Nanobody design against magnesium-dependent phosphatase-1 (PVC group)

The target is magnesium-dependent phosphatase-1 from the PVC group of bacteria, shown here as a sequence that may be one domain of it.

Target, numbered sequentially from its first residue: MSRRIIFLDIDGVLNHWSSPPAPLYFPCDPANVACFNRLVATAGAEIVVSSDWRNIMSWERLCTILVQHGVSGEFVGKTPSLDREGPFDRRPIRGHEVDLWLKEERFEGEFVILDDRGDLEPHGHRLVRTDPEVGLVEADVQRAMQLLGGATDERNNVVDSPLLQNVRDDDL

Starting nanobody, numbered the same way: QVQLVESGGGLVQPRGSLRLSCAASGFTGMIKYMSWYRQAPGKEREMVSTIYFRVPFTNYSDSVKGRFTISRDNAKNTVYLHMNSLKPEDTAVYYCNADLTDDYPWGQGTQVTVSS

Here is the predicted structure of the unmutated complex.
């Protein structure tokens, strides 16, 4: 069975603008986390953190906070960090950080990126872009499952499950 | 139009203090973080301090730890850099930068000069 990776942003994915102001829901919204946990469990995916949070606290502290807020699944690492090279550097840094992780790990499995940013080149085709007004919702879970190749079955077939039966792209 | 406007720079004696301000306007959505950078003549731009809006966390370069404090006023979308115990090597143009999701605006900078 090939590995499946979810590259996980936090702000705008596991929380959103409409959530109560911090610290009341700090740092995660329970509804978004519930959606994420269903995705991880259904896909059998491992988690790589791509959020800016990976740069502001230790890895151990970050994982502890996420678990304390109910995030489940296997945290296997974080993407490397790139700095912009000046005020005119318009590179889609987040996408290149994901790209570096894939290359350094020599990863050849399926992956999806959960992020509210739109500039995930060169991996924009693997992006499930959340609406930061609401964070990760069931429609996003269904799109992520489609990209990952369905529930934990053969990669060539979409598993027929309640979460997958309503996956459609018509709302894009 | 997204705008970041810095202010508060000036000429100060060694061991003196200044407060820089950076006000953000013209954006939609939420600020994820704001940072101060500085660039001295002939040197590369370097990060000074960052404040995150969704977590209670700040970051400082080693060269300013214990001397500078970053803070924010969410009602005004404004970030402050309180600079104490200033040294001639702190002389630089100080720039404000923000992460507004798909836009990473920079301010035009404010000069800080610490007399030698």
């Amino acid at each position: 069975m090939s590995r499946r990776i979810i590259f996980l942003d936090i702000d705008g994915v596991l929380n959103h603008w409409s959530s109560p102001p911090a610290p009341l829901y700090f740092p995660c919204d329970p509804a978004n986390v519930a959606c994420f946990n269903r995705l991880v469990a259904t896909a059998g995916a491992e988690i790589v953190v791509s959020s800016d949070w990976r740069n502001i606290m230790s890895w151990e502290r970050l994982c502890t906070i996420l678990v304390q807020h109910g995030v489940s699944g296997e945290f296997v690492g974080k993407t490397p960090s790139l700095d912009r090279e000046g005020p005119f550097d318009r590179r889609p840094i987040r996408g290149h950080e994901v790209d570096l992780w894939l290359k350094e790990e020599r990863f050849e499995g399926e992956f999806v990126i959960l992020d509210d940013r739109g500039d995930l080149e060169p991996h924009g085709h693997r992006l499930v872009r959340t609406d930061p007004e609401v964070g990760l919702v069931e429609a996003d879970v269904q799109r992520a499952m489609q990209l990952l190749g369905g529930a934990t079955d053969e990669r060539n077939n979409v598993v027929d499950s309640p979460l997958l039966q309503n996956v459609r792209d018509d709302d894009l | 139009q997204v705008q970041l406007v810095e202010s508060g720079g000036g000429l100060v004696q060694p061991r003196g203090s200044l407060r820089l301000s950076c006000a953000a306007s013209g954006f939609t959505g939420m600020i994820k973080y704001m940072s101060w950078y500085r660039q001295a003549p002939g040197k590369e731009r370097e990060m000074v301090s960052t404040i995150y809006f969704r977590v209670p966390f700040t970051n400082y370069s080693d060269s300013v730890k214990g001397r500078f404090t970053i803070s924010r006023d969410n009602a005004k979308n404004t970030v402050y850099l309180h600079m104490n115990s200033l040294k001639p090597e702190d002389t630089a143009v100080y720039y404000c930068n923000a992460d507004l999701t798909d836009d990473y605006p920079w301010g035009q900078g404010t000069q800080v000069t610490v007399s030698s």

Every structure, contact and binding effect described below was computed, not measured, so whether any of these designs really binds is unknown.

The first round made a single mutation in CDR1 of the nanobody, K32->I. Predicted affinity decreased relative to the starting design. K32 had formed salt bridges with target residues D9 and D116, and its side chain had hydrogen-bonded to the backbone of D11, although it also sat near the like-charged R117. For I32 the model gave no placement that could be trusted. A likely reason for the drop is that isoleucine has no charge to offer a patch of acids. K32 stayed.

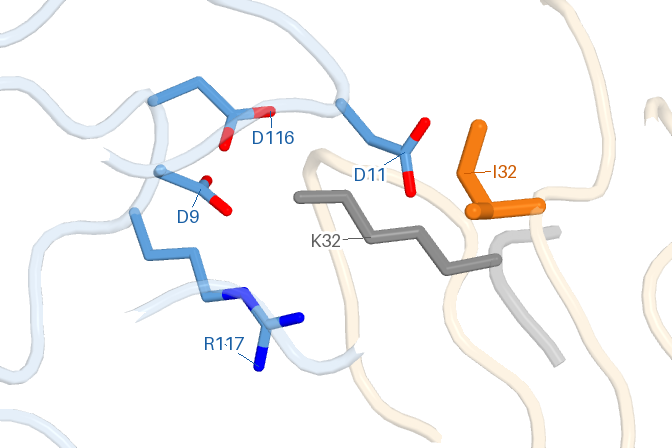
Close-up of K32->I with target residues D9, D11, D116 and R117; the old side chain is gray, the new one orange and the target blue. Each close-up shows one of several predicted models, with close polar atoms joined by dashes; the text goes by what most predictions agree on, which may be fewer bonds.

Round 2 combined three mutations: Y33->N in CDR1, P56->V in CDR2 and D103->T in CDR3. Together they were predicted to boost binding. Y33 had rested against target D52, while N33 only grazed it. At position 56, proline had touched F26 of the target, and valine touched Y25 instead. Position 103 had no lasting contact with the target before or after. The contacts do not show which mutation helped, so the gain belongs to the set. All three were carried forward, and this became the running best.

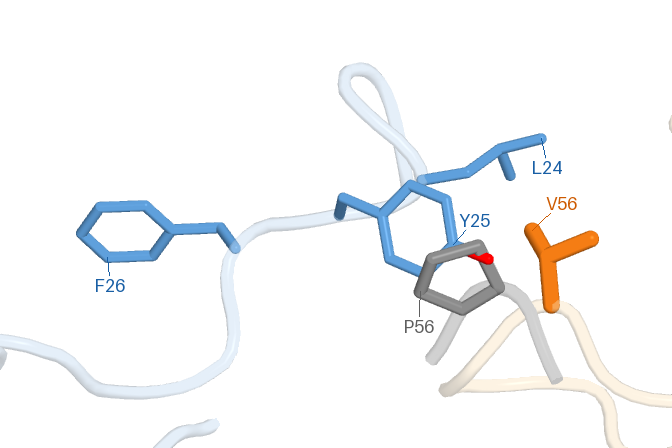
Close-up of P56->V with target residues L24, Y25 and F26.

Round 3 made one mutation in CDR3, D99->E. The result ranked lower than the running best. D99 formed a salt bridge with R117 of the target while lying close to D52, another acid. Glutamate keeps the negative charge, but its position could not be modelled with confidence. Since the charge was unchanged, the extra length of glutamate may be what this spot accommodated poorly. D99 was kept.

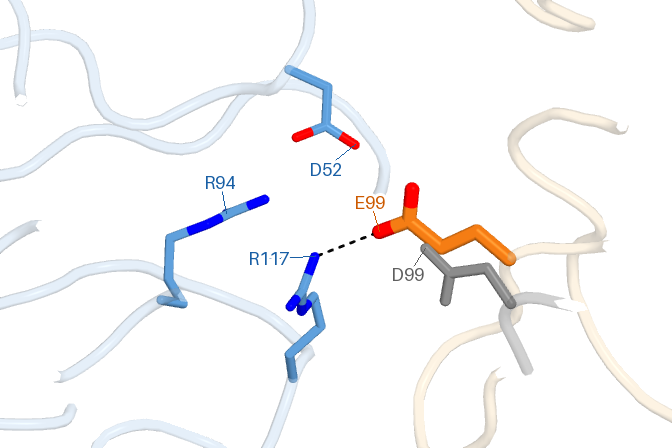
Close-up of D99->E with target residues D52, R94 and R117.

Round 4 tried D102->K, also in CDR3. The predicted effect was negative. The side chain of D102 had hydrogen-bonded to the backbone of target G118 and formed a salt bridge with R129; K102 instead placed a positive charge near that arginine. Neighbors moved too: T101 lost its contacts with R117, including a hydrogen bond from its own backbone, and Y104 moved from R84 to R90. V55 gained contact with W53, and N97 gained a hydrogen bond to R90. Repulsion between K102 and R129 probably accounts for at least part of the loss. The mutation was dropped.

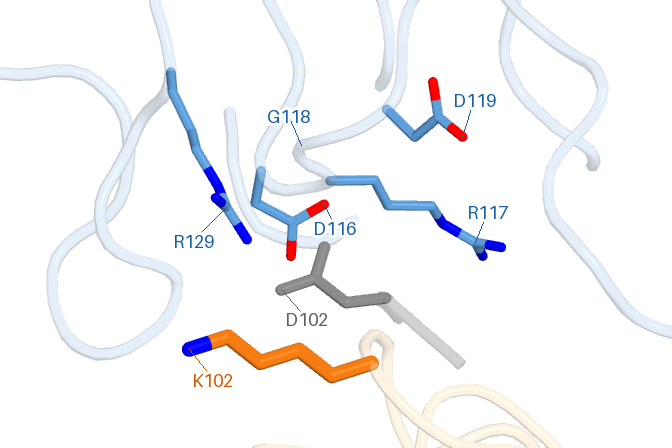
Close-up of D102->K with target residues D116, R117, G118, D119 and R129.

Round 5 turned to CDR2 with Y52->K. Predicted affinity decreased. Y52 had lain against I56 of the target. K52 left that residue, touched W53 and formed a salt bridge with D11. Elsewhere, R54 of the binder lost its contact with D11, and the W106 side chain lost a hydrogen bond to the backbone of P87. It may be that the new charge pair did not repay the lost contact with greasy I56. Y52 remained in the running best.

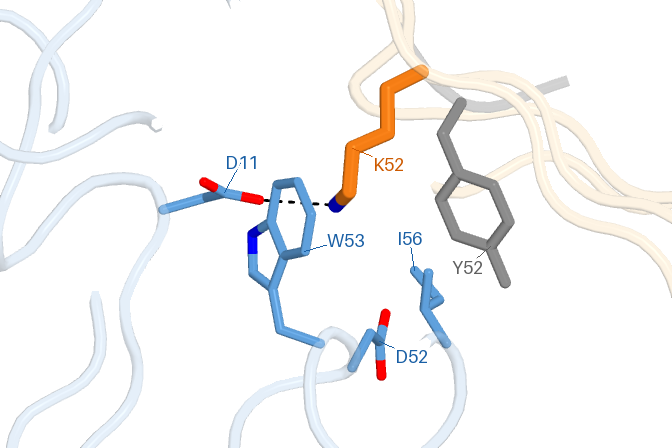
Close-up of Y52->K with target residues D11, D52, W53 and I56.

Round 6 grouped V56->S and F57->Y in CDR2 with D99->E in CDR3. The trio was predicted to diminish binding. In the running best, V56 touched Y25, F57 lay against I56, and D99 held its salt bridge with R117. None of the three replacements could be placed reliably. D99->E had already lowered the ranking by itself and may explain this result, but the separate effects of V56->S and F57->Y cannot be read from it. The running best was unchanged.

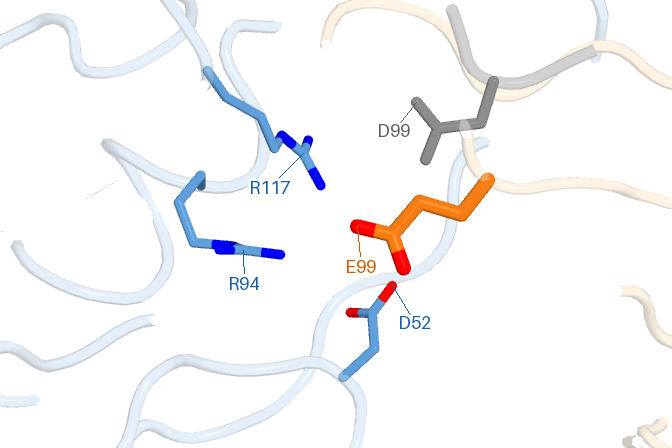
Close-up of D99->E, from the three-mutation design, with target residues D52, R94 and R117.

Round 7 joined M30->V and I31->W in CDR1 to D99->N in CDR3. This design ranked much lower. M30 had been in contact with W17 of the target, I31 had made no lasting contact, and D99 had paired with R117. The model offered no dependable position for any of the new side chains. Asparagine is close to aspartate in size but uncharged, so the missing charge opposite R117 is one possible cause; the two CDR1 mutations could have contributed. None was carried forward.

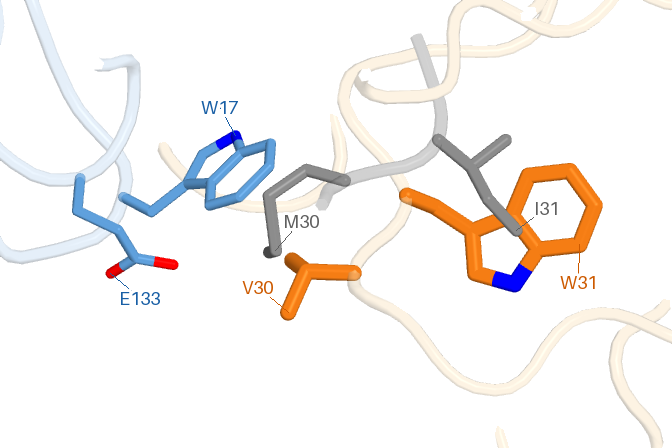
Close-up of M30->V and I31->W with target residues W17 and E133.

Round 8 made V56->G alone, in CDR2. Predicted affinity was essentially unchanged. V56 had touched Y25, and glycine, with no side chain, kept no lasting contact with the target. Two neighboring binder residues gained some: V55 against W53 and F57 against M57. These gains may have offset the loss. With no clear advantage, glycine was not adopted and V56 stayed.

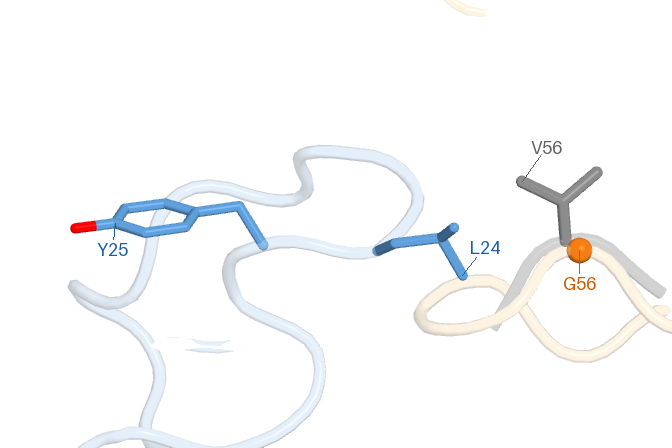
Close-up of V56->G with target residues L24 and Y25.

Round 9 returned to CDR3 with D99->G. The predicted effect was strongly negative. Glycine removes the whole side chain, and with it the acid that had paired with R117, even though that acid also sat near the like-charged D52. No credible arrangement emerged around G99. The loss of the negative charge facing R117 is the simplest explanation. D99 was retained.

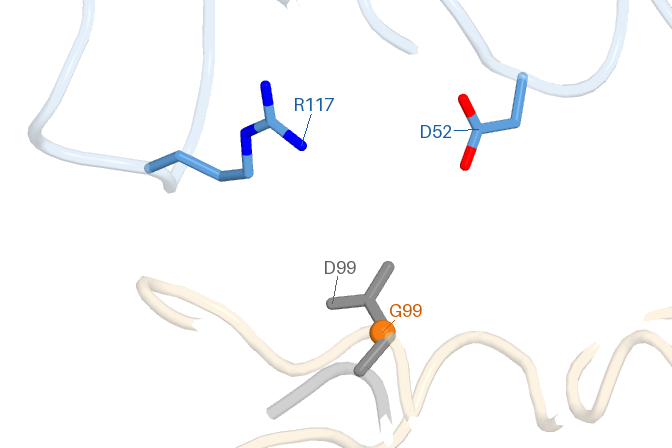
Close-up of D99->G with target residues D52 and R117.

Round 10 tested T101->H in CDR3. It ranked lower than the running best. T101 had touched D116 and R117, with its backbone hydrogen-bonded to R117. H101 reached W17, D116 and P132, and its side chain hydrogen-bonded to both the side chain and the backbone of D116. The whole binder shifted, however: the backbone bond to R117 was lost, as were the D102 hydrogen bond to the G118 backbone and the R45 contact with P87, while V55 gained W53. The bulkier histidine may have gained its own contacts at its neighbors' expense. Threonine was kept.

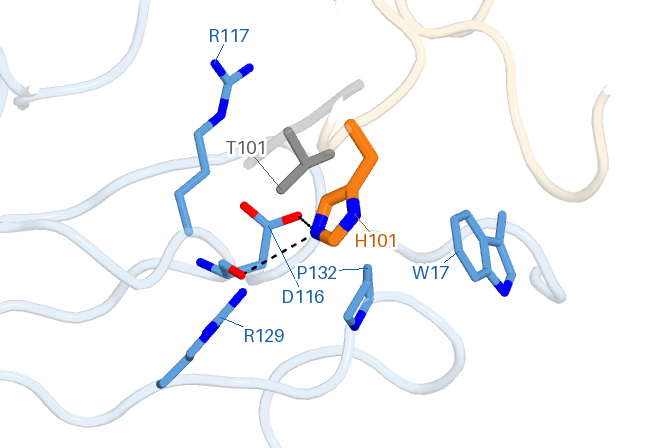
Close-up of T101->H with target residues W17, D116, R117, R129 and P132.

Round 11 made Y104->K in CDR3. Predicted affinity fell sharply. Y104 had lain against R84 of the target and hydrogen-bonded to both R84 and R117. For K104 there was no pose worth interpreting. Lysine brings a positive charge into a region crowded with arginines and gives up the aromatic ring, which plausibly explains the fall. Y104 stayed.

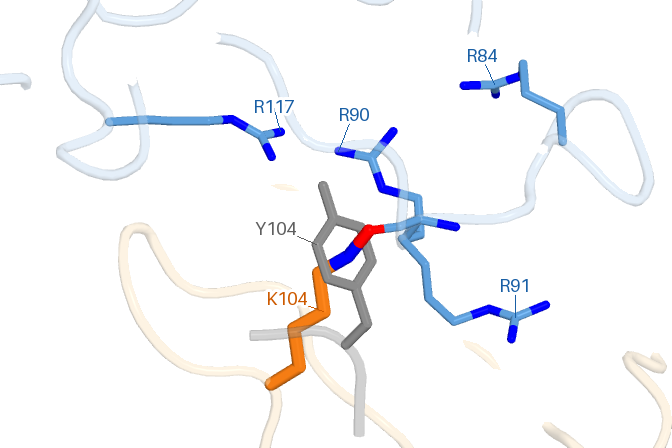
Close-up of Y104->K with target residues R84, R90, R91 and R117.

Round 12 changed three CDR3 residues at once: D99->K, T101->A and D102->E. The combination was predicted to diminish binding severely. It replaced the acid facing R117 with a base, the threonine beside D116 and R117 with a smaller residue, and the acid facing R129 with a longer one. The model was unsure of all three new side chains. Placing lysine opposite R117 would be expected to cause repulsion, but the shares of T101->A and D102->E remain unknown. All three were discarded.

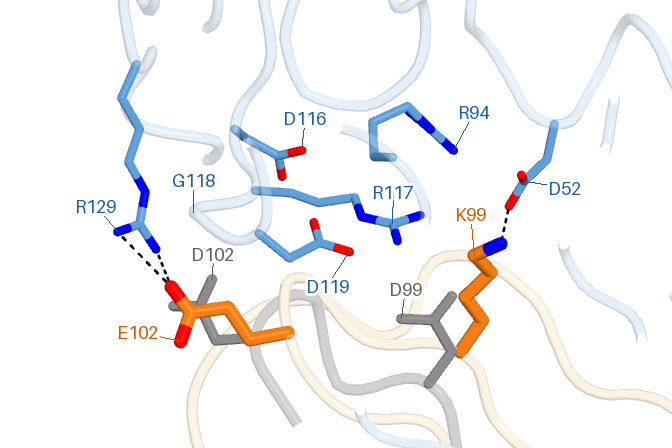
Close-up of D99->K and D102->E with target residues D52, R94, D116, R117, G118, D119 and R129.

Round 13 made D99->N by itself. The design ranked far lower than the running best. Asparagine nearly matches aspartate in size and remains polar, yet it cannot form a salt bridge with R117, and its modelled position was not reliable. The comparison suggests that the charge itself matters here, beyond size or polarity. D99 was kept again.

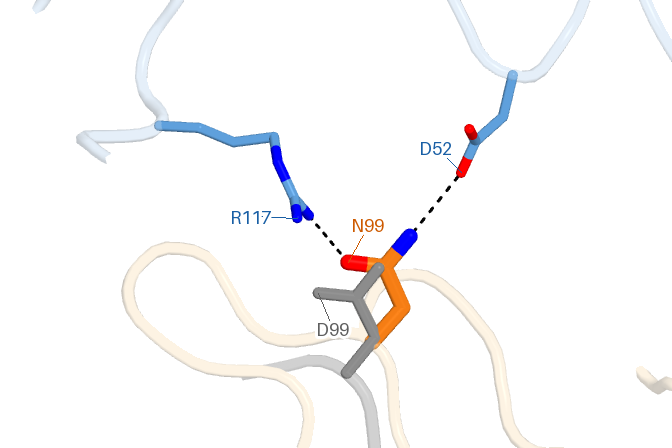
Close-up of D99->N with target residues D52 and R117.

Round 14 went back to CDR2 with Y52->L. Predicted affinity increased greatly. Y52 had touched only I56, whereas L52 lay against both W53 and I56. The binder settled into a shifted pose in which K32 touched D11, N33 hydrogen-bonded to D52, and T50 reached I56. In exchange, R45 left P87, and W106 lost its side-chain hydrogen bond to the P87 backbone. Leucine's compact, nonpolar side chain probably suits this greasy surface better than tyrosine did. The mutation was carried forward, giving a new running best.

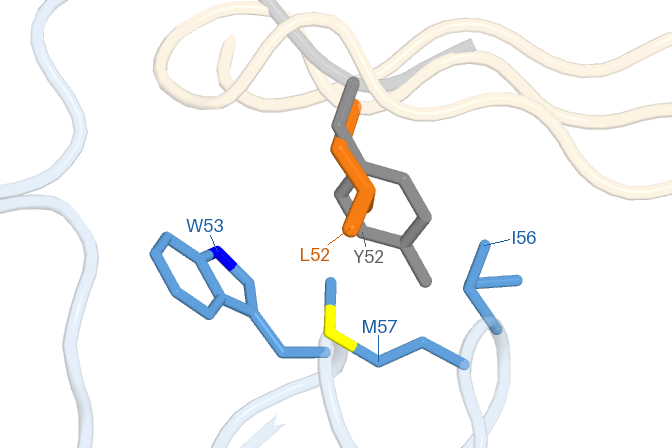
Close-up of Y52->L with target residues W53, I56 and M57, the old binder laid onto the new pose.

Round 15 combined K32->Y and N33->H in CDR1 with L52->V in CDR2. The predicted effect was strongly negative. Y32 touched D11 and W17 and hydrogen-bonded to W17 and D116, but lysine's salt bridges with D9 and D116 were gone. H33 came only marginally near D11 and D52, without N33's hydrogen bond to D52. V52 kept W53 and added F26, but lost I56. The pose shifted again: R54 gave up D11, N15 and a backbone-to-backbone bond with F26 for contacts with W17, while M47 reached I56. Losing the positive charge near the acids may have hurt, though no single mutation can be blamed. None was kept.

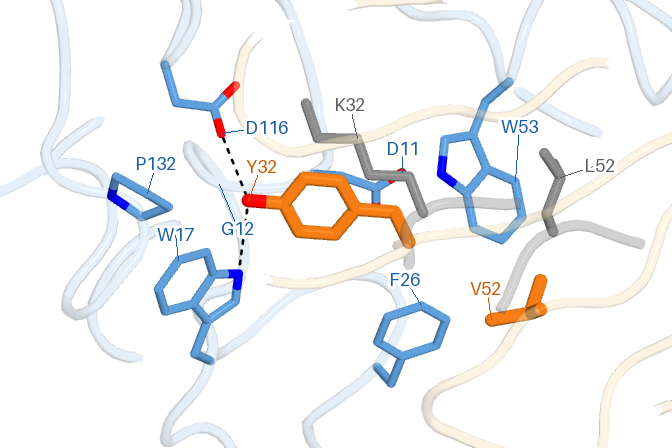
Close-up of K32->Y and L52->V with target residues D11, G12, W17, F26, W53, D116 and P132.

Round 16 made T58->A in CDR2. The change was predicted to improve binding. Both threonine and alanine only skimmed I56, so direct contact does not explain the result. Further away, Y37 gained contact with R90, R45 with F88, and N97 a hydrogen bond to R90. Against that, D102 lost its hydrogen bond to the G118 backbone, and W106 lost G86 and P87. The reason for the gain remains open. A58 was carried forward into a new running best.

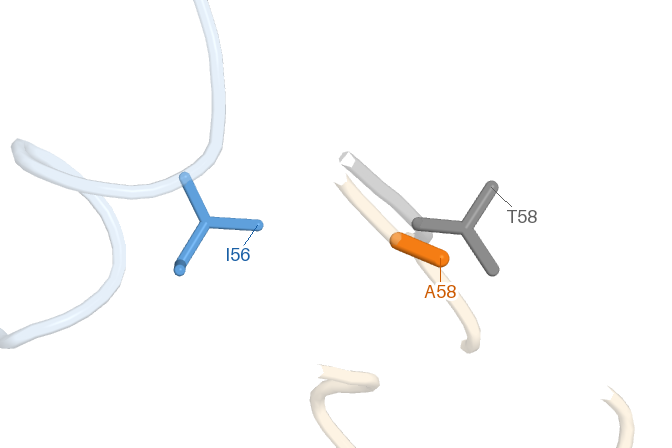
Close-up of T58->A with target residue I56.

Round 17 combined K32->R in CDR1, L52->F in CDR2 and D102->G in CDR3. Predicted affinity dropped heavily. In the running best, K32 formed a salt bridge with D116 and hydrogen-bonded to the D11 backbone, L52 covered W53 and I56, and D102 paired with R129. No replacement had a clear modelled position. Glycine certainly removes the charge facing R129, which may have contributed, but the round cannot separate that from the arginine or phenylalanine changes. The running best stood.

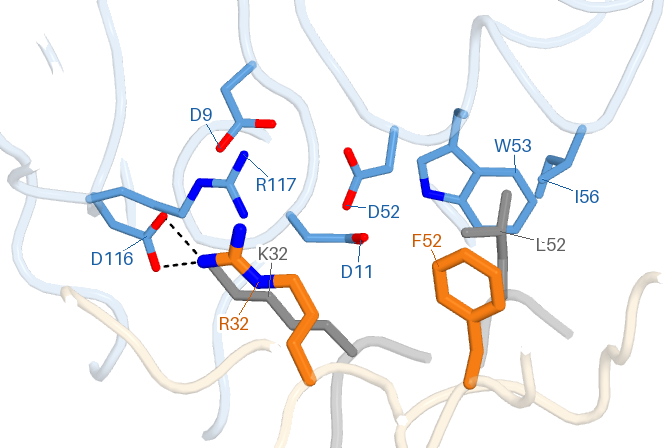
Close-up of K32->R and L52->F with target residues D9, D11, D52, W53, I56, D116 and R117.

The overall best was therefore the design from round 16, which carries Y33->N, Y52->L, P56->V, T58->A and D103->T and was predicted to bind far better than the start: QVQLVESGGGLVQPRGSLRLSCAASGFTGMIKNMSWYRQAPGKEREMVSTILFRVVFANYSDSVKGRFTISRDNAKNTVYLHMNSLKPEDTAVYYCNADLTDTYPWGQGTQVTVSS

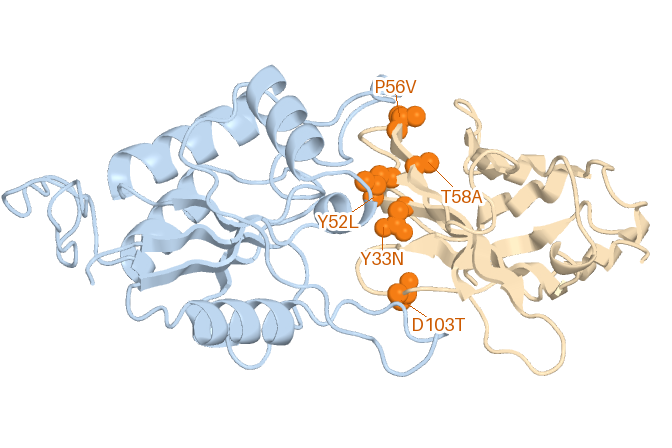
The whole final complex, with the target pale blue, the binder pale orange and the side chains that differ from the start as orange spheres.

What the predictions favor against this target is a binder that matches its charges at a few positions and covers a greasy patch between them. Position 99 had the clearest requirement: an aspartate facing R117. Glutamate, asparagine and glycine each lost when tried alone, which points to both the charge and the short side chain. Position 102 also favored an acid, facing R129; lysine lost there alone, while glutamate and glycine were tried only in groups. Position 32 favored lysine near D11 and D116. Isoleucine lost alone, but tyrosine and arginine were never isolated, so it is unclear whether another base would serve.

Position 52 favored leucine against W53 and I56, ahead of tyrosine and lysine, with valine and phenylalanine unresolved. Position 104 favored tyrosine, which in the final model lay among R90, R91 and P92 and hydrogen-bonded to R117. At 101, threonine was preferred to histidine. Position 56 appeared tolerant, since valine and glycine scored alike, and alanine was favored at 58 for reasons the contacts do not reveal. The benefit of N33 cannot be separated from the mutations that arrived with it.

The changes to avoid, on these predictions, are a positive charge at 102 or 104, near the target's arginines, any of the tested replacements for D99, and an uncharged, greasy side chain at 32. New contacts were also no guarantee of a gain: K52 and H101 both made them, and both designs ranked lower.